# Side-chain changes in a minibinder against HspQ

A phenylalanine in a loop of the bacterial heat shock protein HspQ marks the site addressed here, with a leucine and a tyrosine nearby and an arginine on a second loop. The starting design, a helical minibinder of 81 residues, faces this site mainly with helices 3 and 4 and its C-terminal tail.

Target sequence: MKEAKYFLGQIVHHKLFNYRGVIYDVDFEFRGGEEWYEKVARSRPAKNQPWYHVLVDNASHQTYVAECNLMVSQNKQRIHNPMVDYYFDDFENGVYSLHVMKN

Starting binder sequence: MSEEEVEEVLKEIRKTAEKYTDDPELVEKVVETSRIIFGLYARKASIEELEKAFKKLRELLAKVFGGDKAKVTAFGIKHFA

Folding the sequences together gives this model.
Amino acid sequence: MKEAKYFLGQIVHHKLFNYRGVIYDVDFEFRGGEEWYEKVARSRPAKNQPWYHVLVDNASHQTYVAECNLMVSQNKQRIHNPMVDYYFDDFENGVYSLHVMKN
Amino acid sequence: MSEEEVEEVLKEIRKTAEKYTDDPELVEKVVETSRIIFGLYARKASIEELEKAFKKLRELLAKVFGGDKAKVTAFGIKHFA
């Protein structure tokens, strides 16, 4: 069983590109296409680990990132990305939350 | 990546850096550091080695983009992700 280290709504930091982002979806192993992997995942992170969909801070796009390239962000400030409000309703103690658990 | 694919990406990297700086020595340092990173990818270097190389690249790109951290991050994602 591949256990994810990070969770939906968690703010993370990319070790190589030095950006923050918020996780809005997780695959417990690589679910991208082989063409994408060959062209875009140039560091060739292992496919047999969790891969995360991340909304990039101070940007309008998202990335798809292997767990090994992420760490917990020490900076817990809000993520500035126009898609954040599409995925999350609330932000408390450095963590974004989804609609579903408010009731 | 093949050697030809690396050279095509390095040409694009050079073109991008030349848009933002007239300093040819800085452009060559960006290209050289980028070439080193692709070499690290090819030999599956550790995350620690990669972190060091990317730190050097980000320092050079800060000079290229005049301190614009968003452009530095976008450059890394575009060419190295």
């Amino acid at each position: 069983m591949k256990e994810a280290k990070y969770f939906l709504g968690q703010i993370v930091h990319h070790k190589l590109f030095n950006y923050r982002g918020v996780i809005y979806d997780v695959d417990f192993e690589f679910r991208g296409g082989e063409e994408w992997y060959e062209k875009v995942a140039r560091s060739r992170p292992a496919k047999n680990q969790p891969w995360y969909h991340v909304l990039v801070d101070n940007a309008s796009h998202q990335t798809y990132v292997a767990e090994c390239n992420l760490m917990v962000s020490q900076n817990k400030q809000r993520i500035h990305n126009p898609m954040v409000d599409y995925y999350f309703d609330d932000f408390e103690n450095g963590v974004y939350s989804l609609h579903v658990m408010k009731n | 990546m093949s050697e030809e694919e690396v050279e095509e990406v390095l040409k694009e990297i050079r073109k991008t850096a030349e848009k933002y700086t007239d300093d040819p020595e800085l452009v060559e340092k960006v290209v050289e550091t980028s070439r080193i990173i692709f070499g690290l990818y090819a030999r599956k270097a550790s995350i620690e080695e990669l972190e060091k190389a990317f730190k050097k690249l980000r320092e050079l790109l800060a000079k290229v983009f005049g301190g614009d951290k968003a452009k530095v991050t976008a450059f890394g994602i575009k060419h190295f992700a």

Structures and outcomes are computed, not measured, and each outcome reflects a model's assessment of the interface. Every candidate is made from, and compared with, the parent sequence, meaning the best design so far.

## 1. G76I

G76I, in binder helix 4, is predicted to weaken binding. The original glycine only grazes target Phe17, and with isoleucine the binder cannot be placed reliably. A side chain that branches right beside the backbone may fit this helical position poorly.

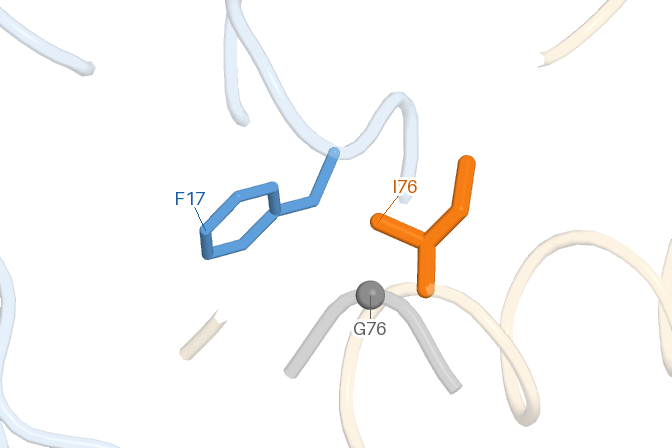
G76I beside target Phe17, with the old side chain in gray, the new one in orange and the target residue in blue. Only one of the repeated predictions is pictured each time, with dashes for its possible hydrogen bonds; the text follows the consensus of the predictions, so the two can differ.

## 2. F54W

F54W, in helix 3, underperforms in silico. Binder Phe54 rests against target Leu16 and Phe17, whereas the tryptophan variant has no dependable bound arrangement. The larger ring may be too bulky for this hydrophobic patch.

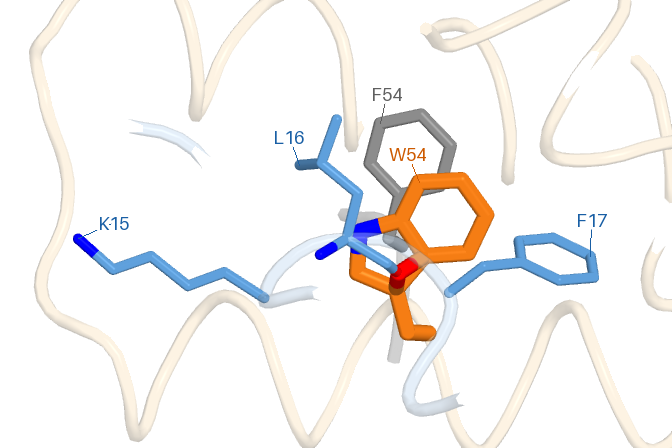
F54W with target Lys15, Leu16 and Phe17.

## 3. F80W

F80W, at the end of helix 4, is computed to be unfavorable. Binder Phe80 lies against target Phe17, and the model is unsure where the changed binder sits. Tryptophan is still aromatic, so the difficulty is plausibly one of size or shape.

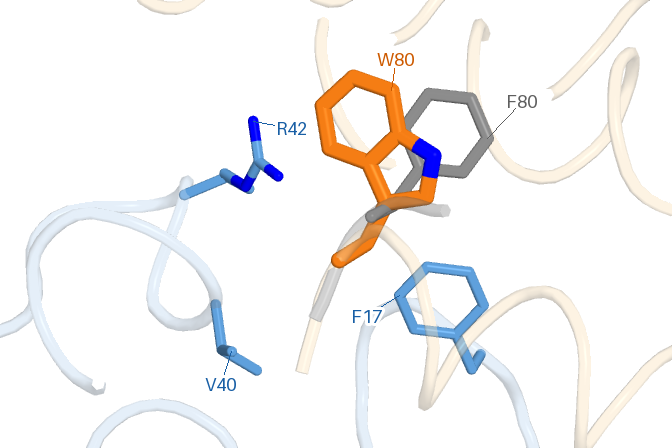
F80W with target Phe17, Val40 and Arg42.

## 4. R58V

With R58V in helix 3, the design is predicted to bind worse. Binder Arg58 hydrogen-bonds to the backbone of target Leu16 and leans on Asn18. The variant gives no trustworthy complex to inspect, but a short, nonpolar valine side chain cannot supply that bond.

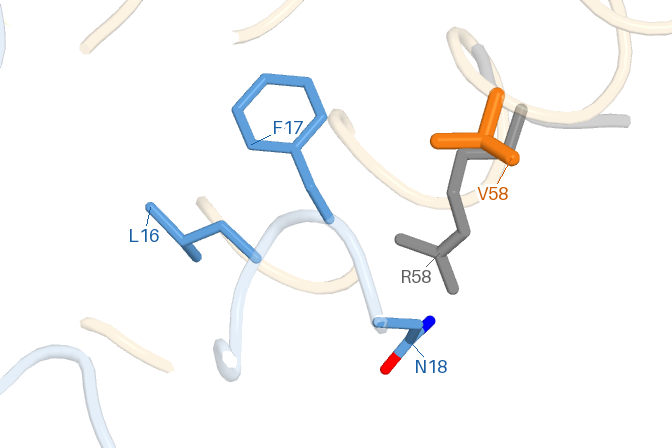
R58V with target Leu16, Phe17 and Asn18.

## 5. T73W

T73W, in helix 4, is predicted to diminish binding. The compact binder Thr73 sits against Tyr19 on a target strand, and tryptophan leaves the binder's placement uncertain. There may be too little room here for a large ring.

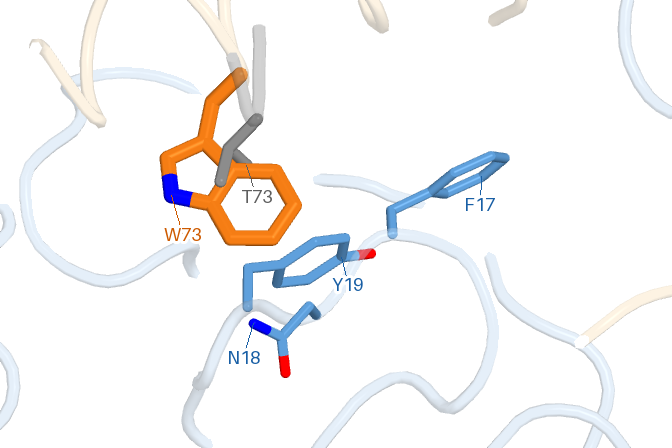
T73W overlaid on the parent sequence's pose, with target Phe17, Asn18 and Tyr19.

## 6. I77S

The helix 4 change I77S underperforms in silico, so the starting design remains the parent sequence. Binder Ile77 spans target Phe17, Tyr19 and Thr63, while the serine variant finds no convincing position. A small polar group probably cannot replace the hydrocarbon that bridges these residues.

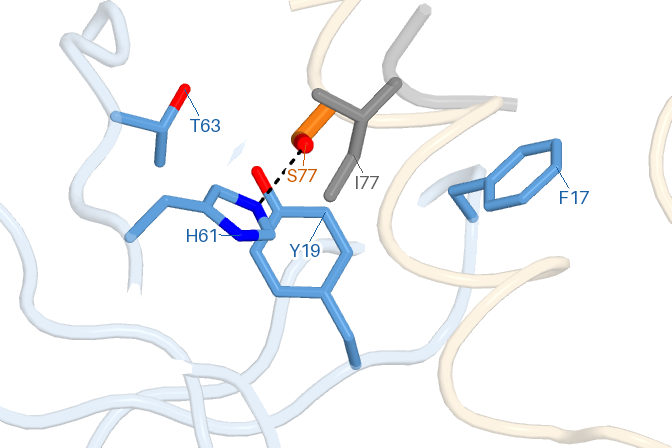
I77S with target Phe17, Tyr19, His61 and Thr63.

## 7. G76L

G76L, in helix 4, is predicted to strengthen binding and is carried forward. Leucine presses against target Phe17, which glycine hardly reaches. The gain comes even though binder Glu51 eases away from target Lys15, and binder Ala81 loses its packing against target Phe17 and its backbone hydrogen bond with Arg42.

Leucine and isoleucine are equal in size, so the contrast with candidate 1 points to shape. Leucine branches one carbon farther out, which generally suits a helix and may let it cover the ring without crowding.

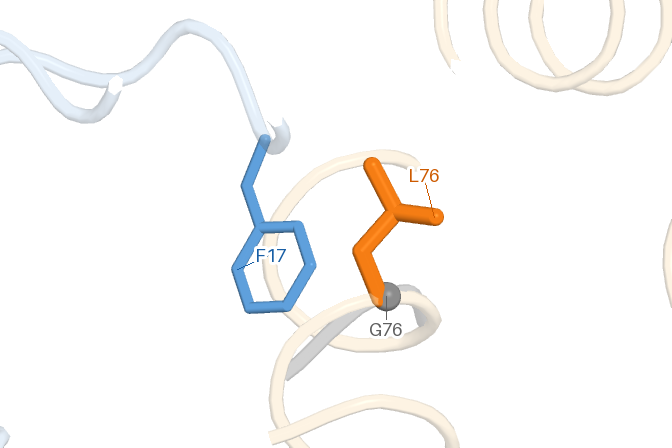
G76L beside target Phe17.

## 8. E51Q

E51Q, in helix 3, is computed to be favorable and joins G76L in the parent sequence. Both glutamate and glutamine only brush target Lys15 and Leu16. The change removes a negative charge at nearly constant size, but the contacts do not explain the gain.

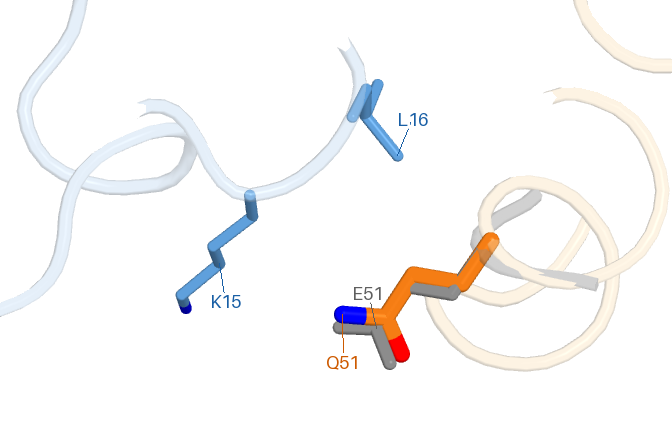
E51Q with target Lys15 and Leu16.

## 9. F54Y and K78R

F54Y in helix 3 and K78R in helix 4 are together predicted to weaken binding. Binder Tyr54 still meets target Leu16 and Phe17. Binder Lys78 has a backbone hydrogen bond to target Arg42, whereas Arg78 makes no lasting contact. Packing is also lost between binder Tyr41 and target Arg42, and between binder Ile77 and target Thr63.

A hydroxyl may be unwelcome on the hydrophobic patch, or the arginine may unsettle helix 4. The two effects cannot be separated.

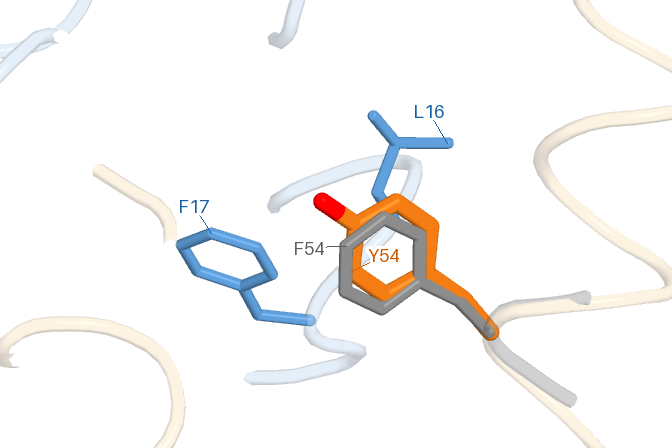
F54Y with target Leu16 and Phe17.

## 10. Q51Y

The candidate carrying Q51Y in helix 3 is predicted to bind worse, and Gln51 stays. Tyrosine skims target Lys15 and Leu16 just as glutamine does, while binder Leu50 gains contact with target Leu16. The ring adds no firm contact of its own, and the cause of the decline is not evident.

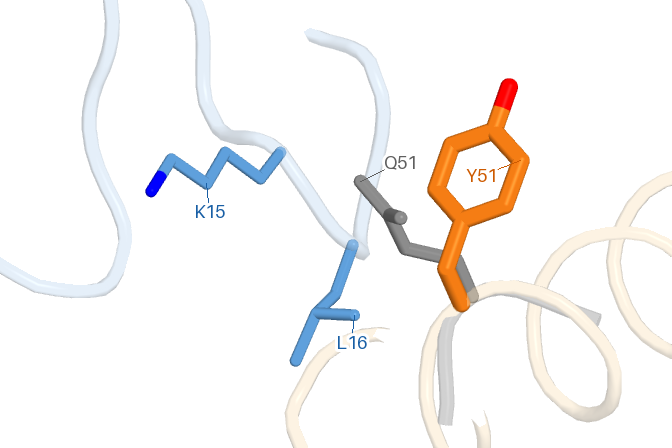
Q51Y with target Lys15 and Leu16.

## 11. F38V and L50F

Combining F38V in helix 2 with L50F in helix 3 is predicted to diminish binding sharply. Valine gives up binder Phe38's faint contact with target Arg42, and binder Phe50 engages target Leu16 no more than leucine does. Binder Ile47 and Ile77 lose their packing against target Leu16 and Thr63, respectively, and binder Lys78 loses its backbone bond to target Arg42.

Such scattered losses suggest that the helices shift, though either change could be responsible.

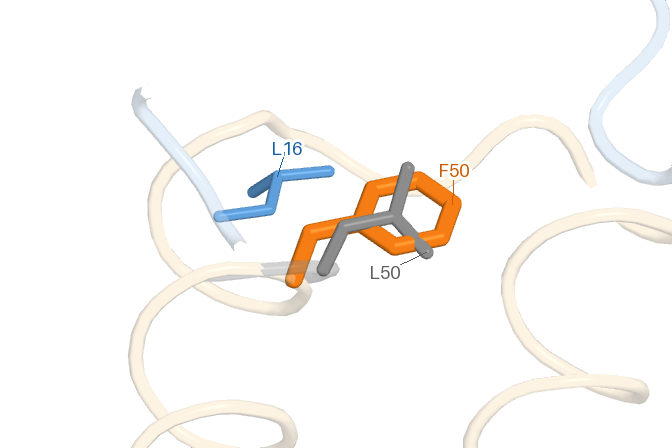
L50F beside target Leu16.

## 12. T21S

T21S, in a binder loop, is computed to be roughly neutral and is not kept. Neither threonine nor serine has a persistent contact with the target, so losing a methyl group here would be expected to matter little.

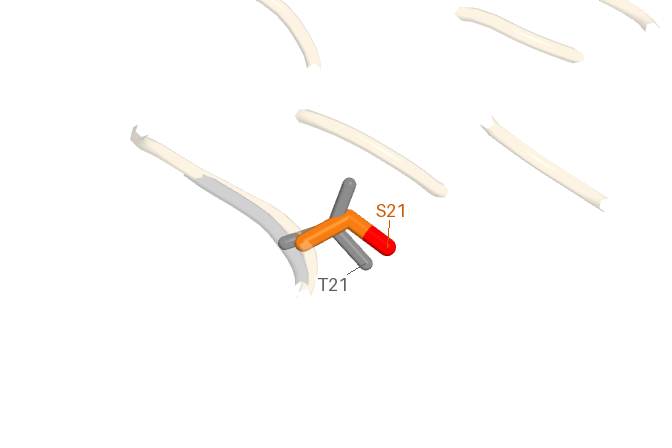
T21S, with no target residue near enough to be drawn.

## 13. K44Y and R58L

The pairing of K44Y, in a loop, and R58L, in helix 3, underperforms by a wide margin in silico. Binder Tyr44 reaches target Arg44, where lysine has no stable partner. Binder Leu58 retains target Asn18 but loses arginine's contact with Phe17 and its hydrogen bond to the Leu16 backbone. Elsewhere, binder Ile77 trades target Phe17 for His61, binder Leu50 gains target Leu16, and binder Lys78 loses its backbone bond to target Arg42.

The new contacts do not make up for the losses. Candidate 4 makes the removal of Arg58 a likely contributor, although K44Y is not tested alone.

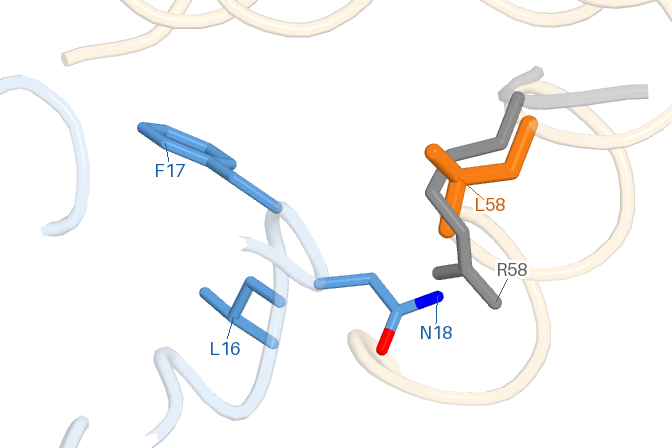
R58L with target Leu16, Phe17 and Asn18.

## 14. M1Y

M1Y, at the binder's N-terminus, is computed to be strongly unfavorable. Tyrosine keeps methionine's contact with target Arg42 and adds target Arg44, while binder Phe38 also settles against Arg42. These contacts leave the drop unexplained, and they show that touching more of the target need not improve predicted binding.

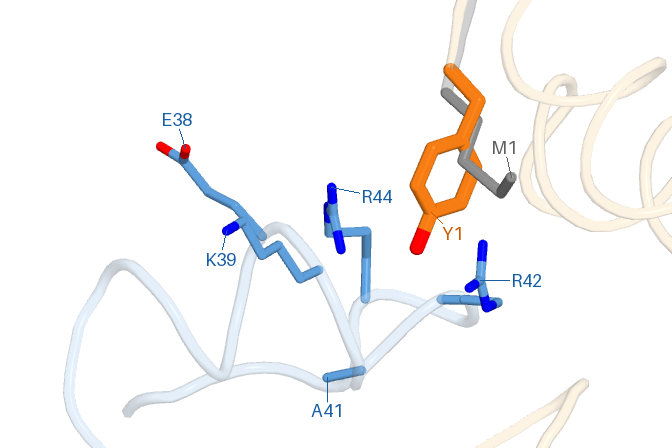
M1Y with target Glu38, Lys39, Ala41, Arg42 and Arg44.

## 15. F80K and A81S

With F80K and A81S at its C-terminus, the design is predicted to bind far worse. In the parent sequence, Phe80 lies on target Phe17, and Ala81 lightly touches that ring and the target stretch from Val40 to Ser43. The variant cannot be positioned with any certainty. Putting a charge in place of an aromatic partner of Phe17 is a plausible cause, but the serine may contribute too.

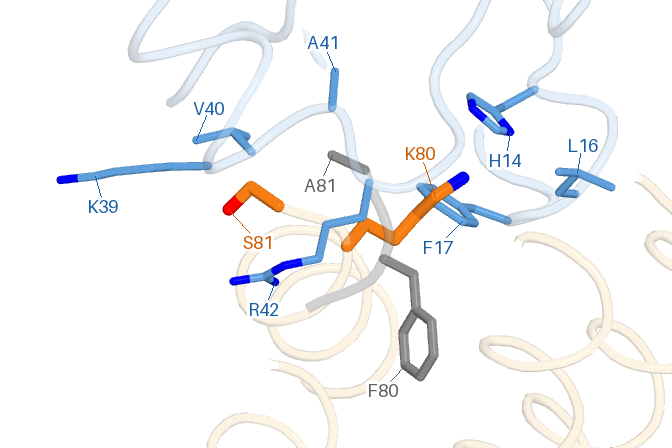
F80K and A81S overlaid on the parent sequence's pose, with target residues including Leu16, Phe17, Val40 and Arg42.

## 16. A81I

A81I, at the binder's last residue, is predicted to weaken binding. In place of alanine's glancing contacts, isoleucine nestles against target Trp36 and Val40 and makes a backbone hydrogen bond to Ser43. Binder Leu50 gains target Leu16, but binder Ile77 loses target Thr63. Accommodating the branched side chain may draw helix 4 away from that target strand.

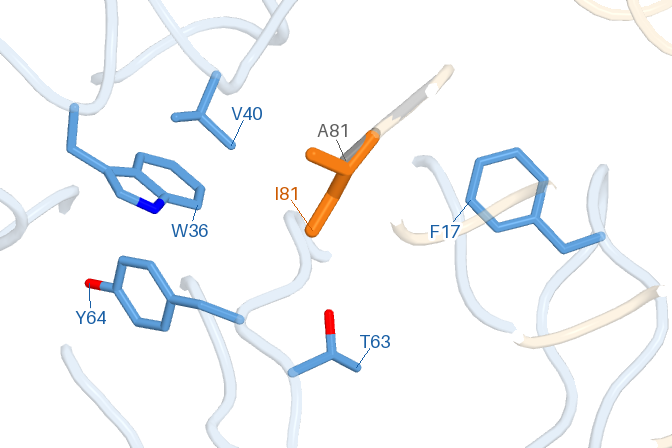
A81I with target Phe17, Trp36, Val40, Thr63 and Tyr64.

## 17. I47M and A81Q

I47M in helix 3 and A81Q at the C-terminus are together predicted to boost binding, and both are kept. Binder Met47 covers target Lys15 and Leu16, as isoleucine does. Binder Gln81 rests on target Val40, and its backbone hydrogen-bonds with the backbones of Arg42 and Ser43. Binder Leu50 and Gln51 close in on target Leu16, while binder Lys78 loses its backbone bond to target Arg42.

Flexible methionine may let helix 3 settle around Leu16. Glutamine may secure the tail while sparing the Ile77 contact that is lost in candidate 16. Neither change is isolated, so the credit belongs to the pair.

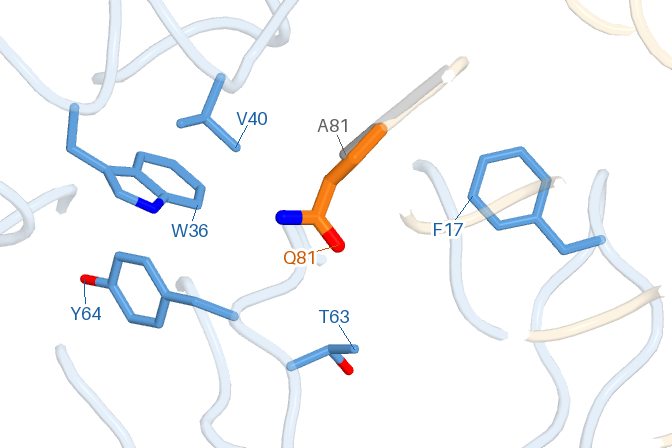
A81Q with target Phe17, Trp36, Val40, Thr63 and Tyr64.

## The resulting design

Candidate 17 is the best overall, carrying I47M, E51Q, G76L and A81Q. It is predicted to bind far better than the starting design, and its interface is modelled with confidence.

Final binder sequence: MSEEEVEEVLKEIRKTAEKYTDDPELVEKVVETSRIIFGLYARKASMEELQKAFKKLRELLAKVFGGDKAKVTAFLIKHFQ

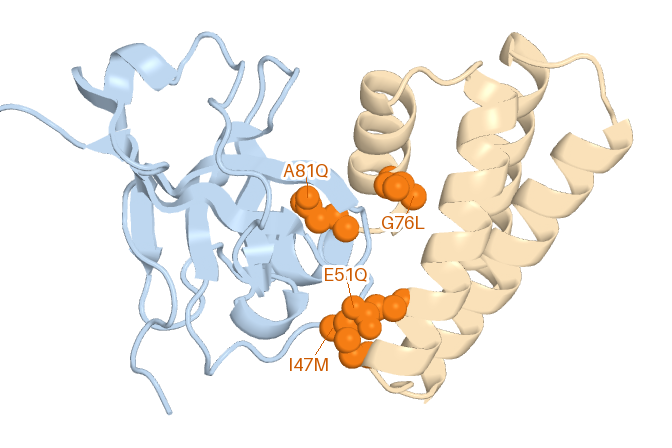
The whole final complex, with the target in pale blue, the binder in pale orange and the side chains that differ from the start as orange spheres.

## What HspQ wants from a binder

The predictions favor a closely fitted hydrophobic cluster around target Phe17, built from binder Phe54, Leu76, Ile77 and Phe80. Shape matters within it: leucine is preferred to isoleucine or glycine at 76, and phenylalanine to tryptophan at 54 and 80. At its edges, the compact binder Thr73 meets target Tyr19, and binder Arg58 supplies a long hydrogen-bond donor for the target Leu16 backbone.

Around the side chain of target Leu16, the favored design places the nonpolar Met47 and Leu50 and the neutral, polar Gln51. Along the target's Arg42 loop, it uses packing from binder Met1, Val9 and Tyr41, plus backbone hydrogen bonds from His79 and Gln81. Met47 and Gln81 are supported only in combination.

The predictions argue against large aromatics at binder positions 1, 51 and 73, a small polar residue at 77, an aliphatic replacement for Arg58 and isoleucine at 81. Paired changes also cast doubt on a charge at 80, a hydroxyl at 54 and a ring at 50. New contacts with outlying target residues such as Trp36 and Arg44 bring no predicted gain in these candidates, so the fit around target Leu16 and Phe17 deserves priority.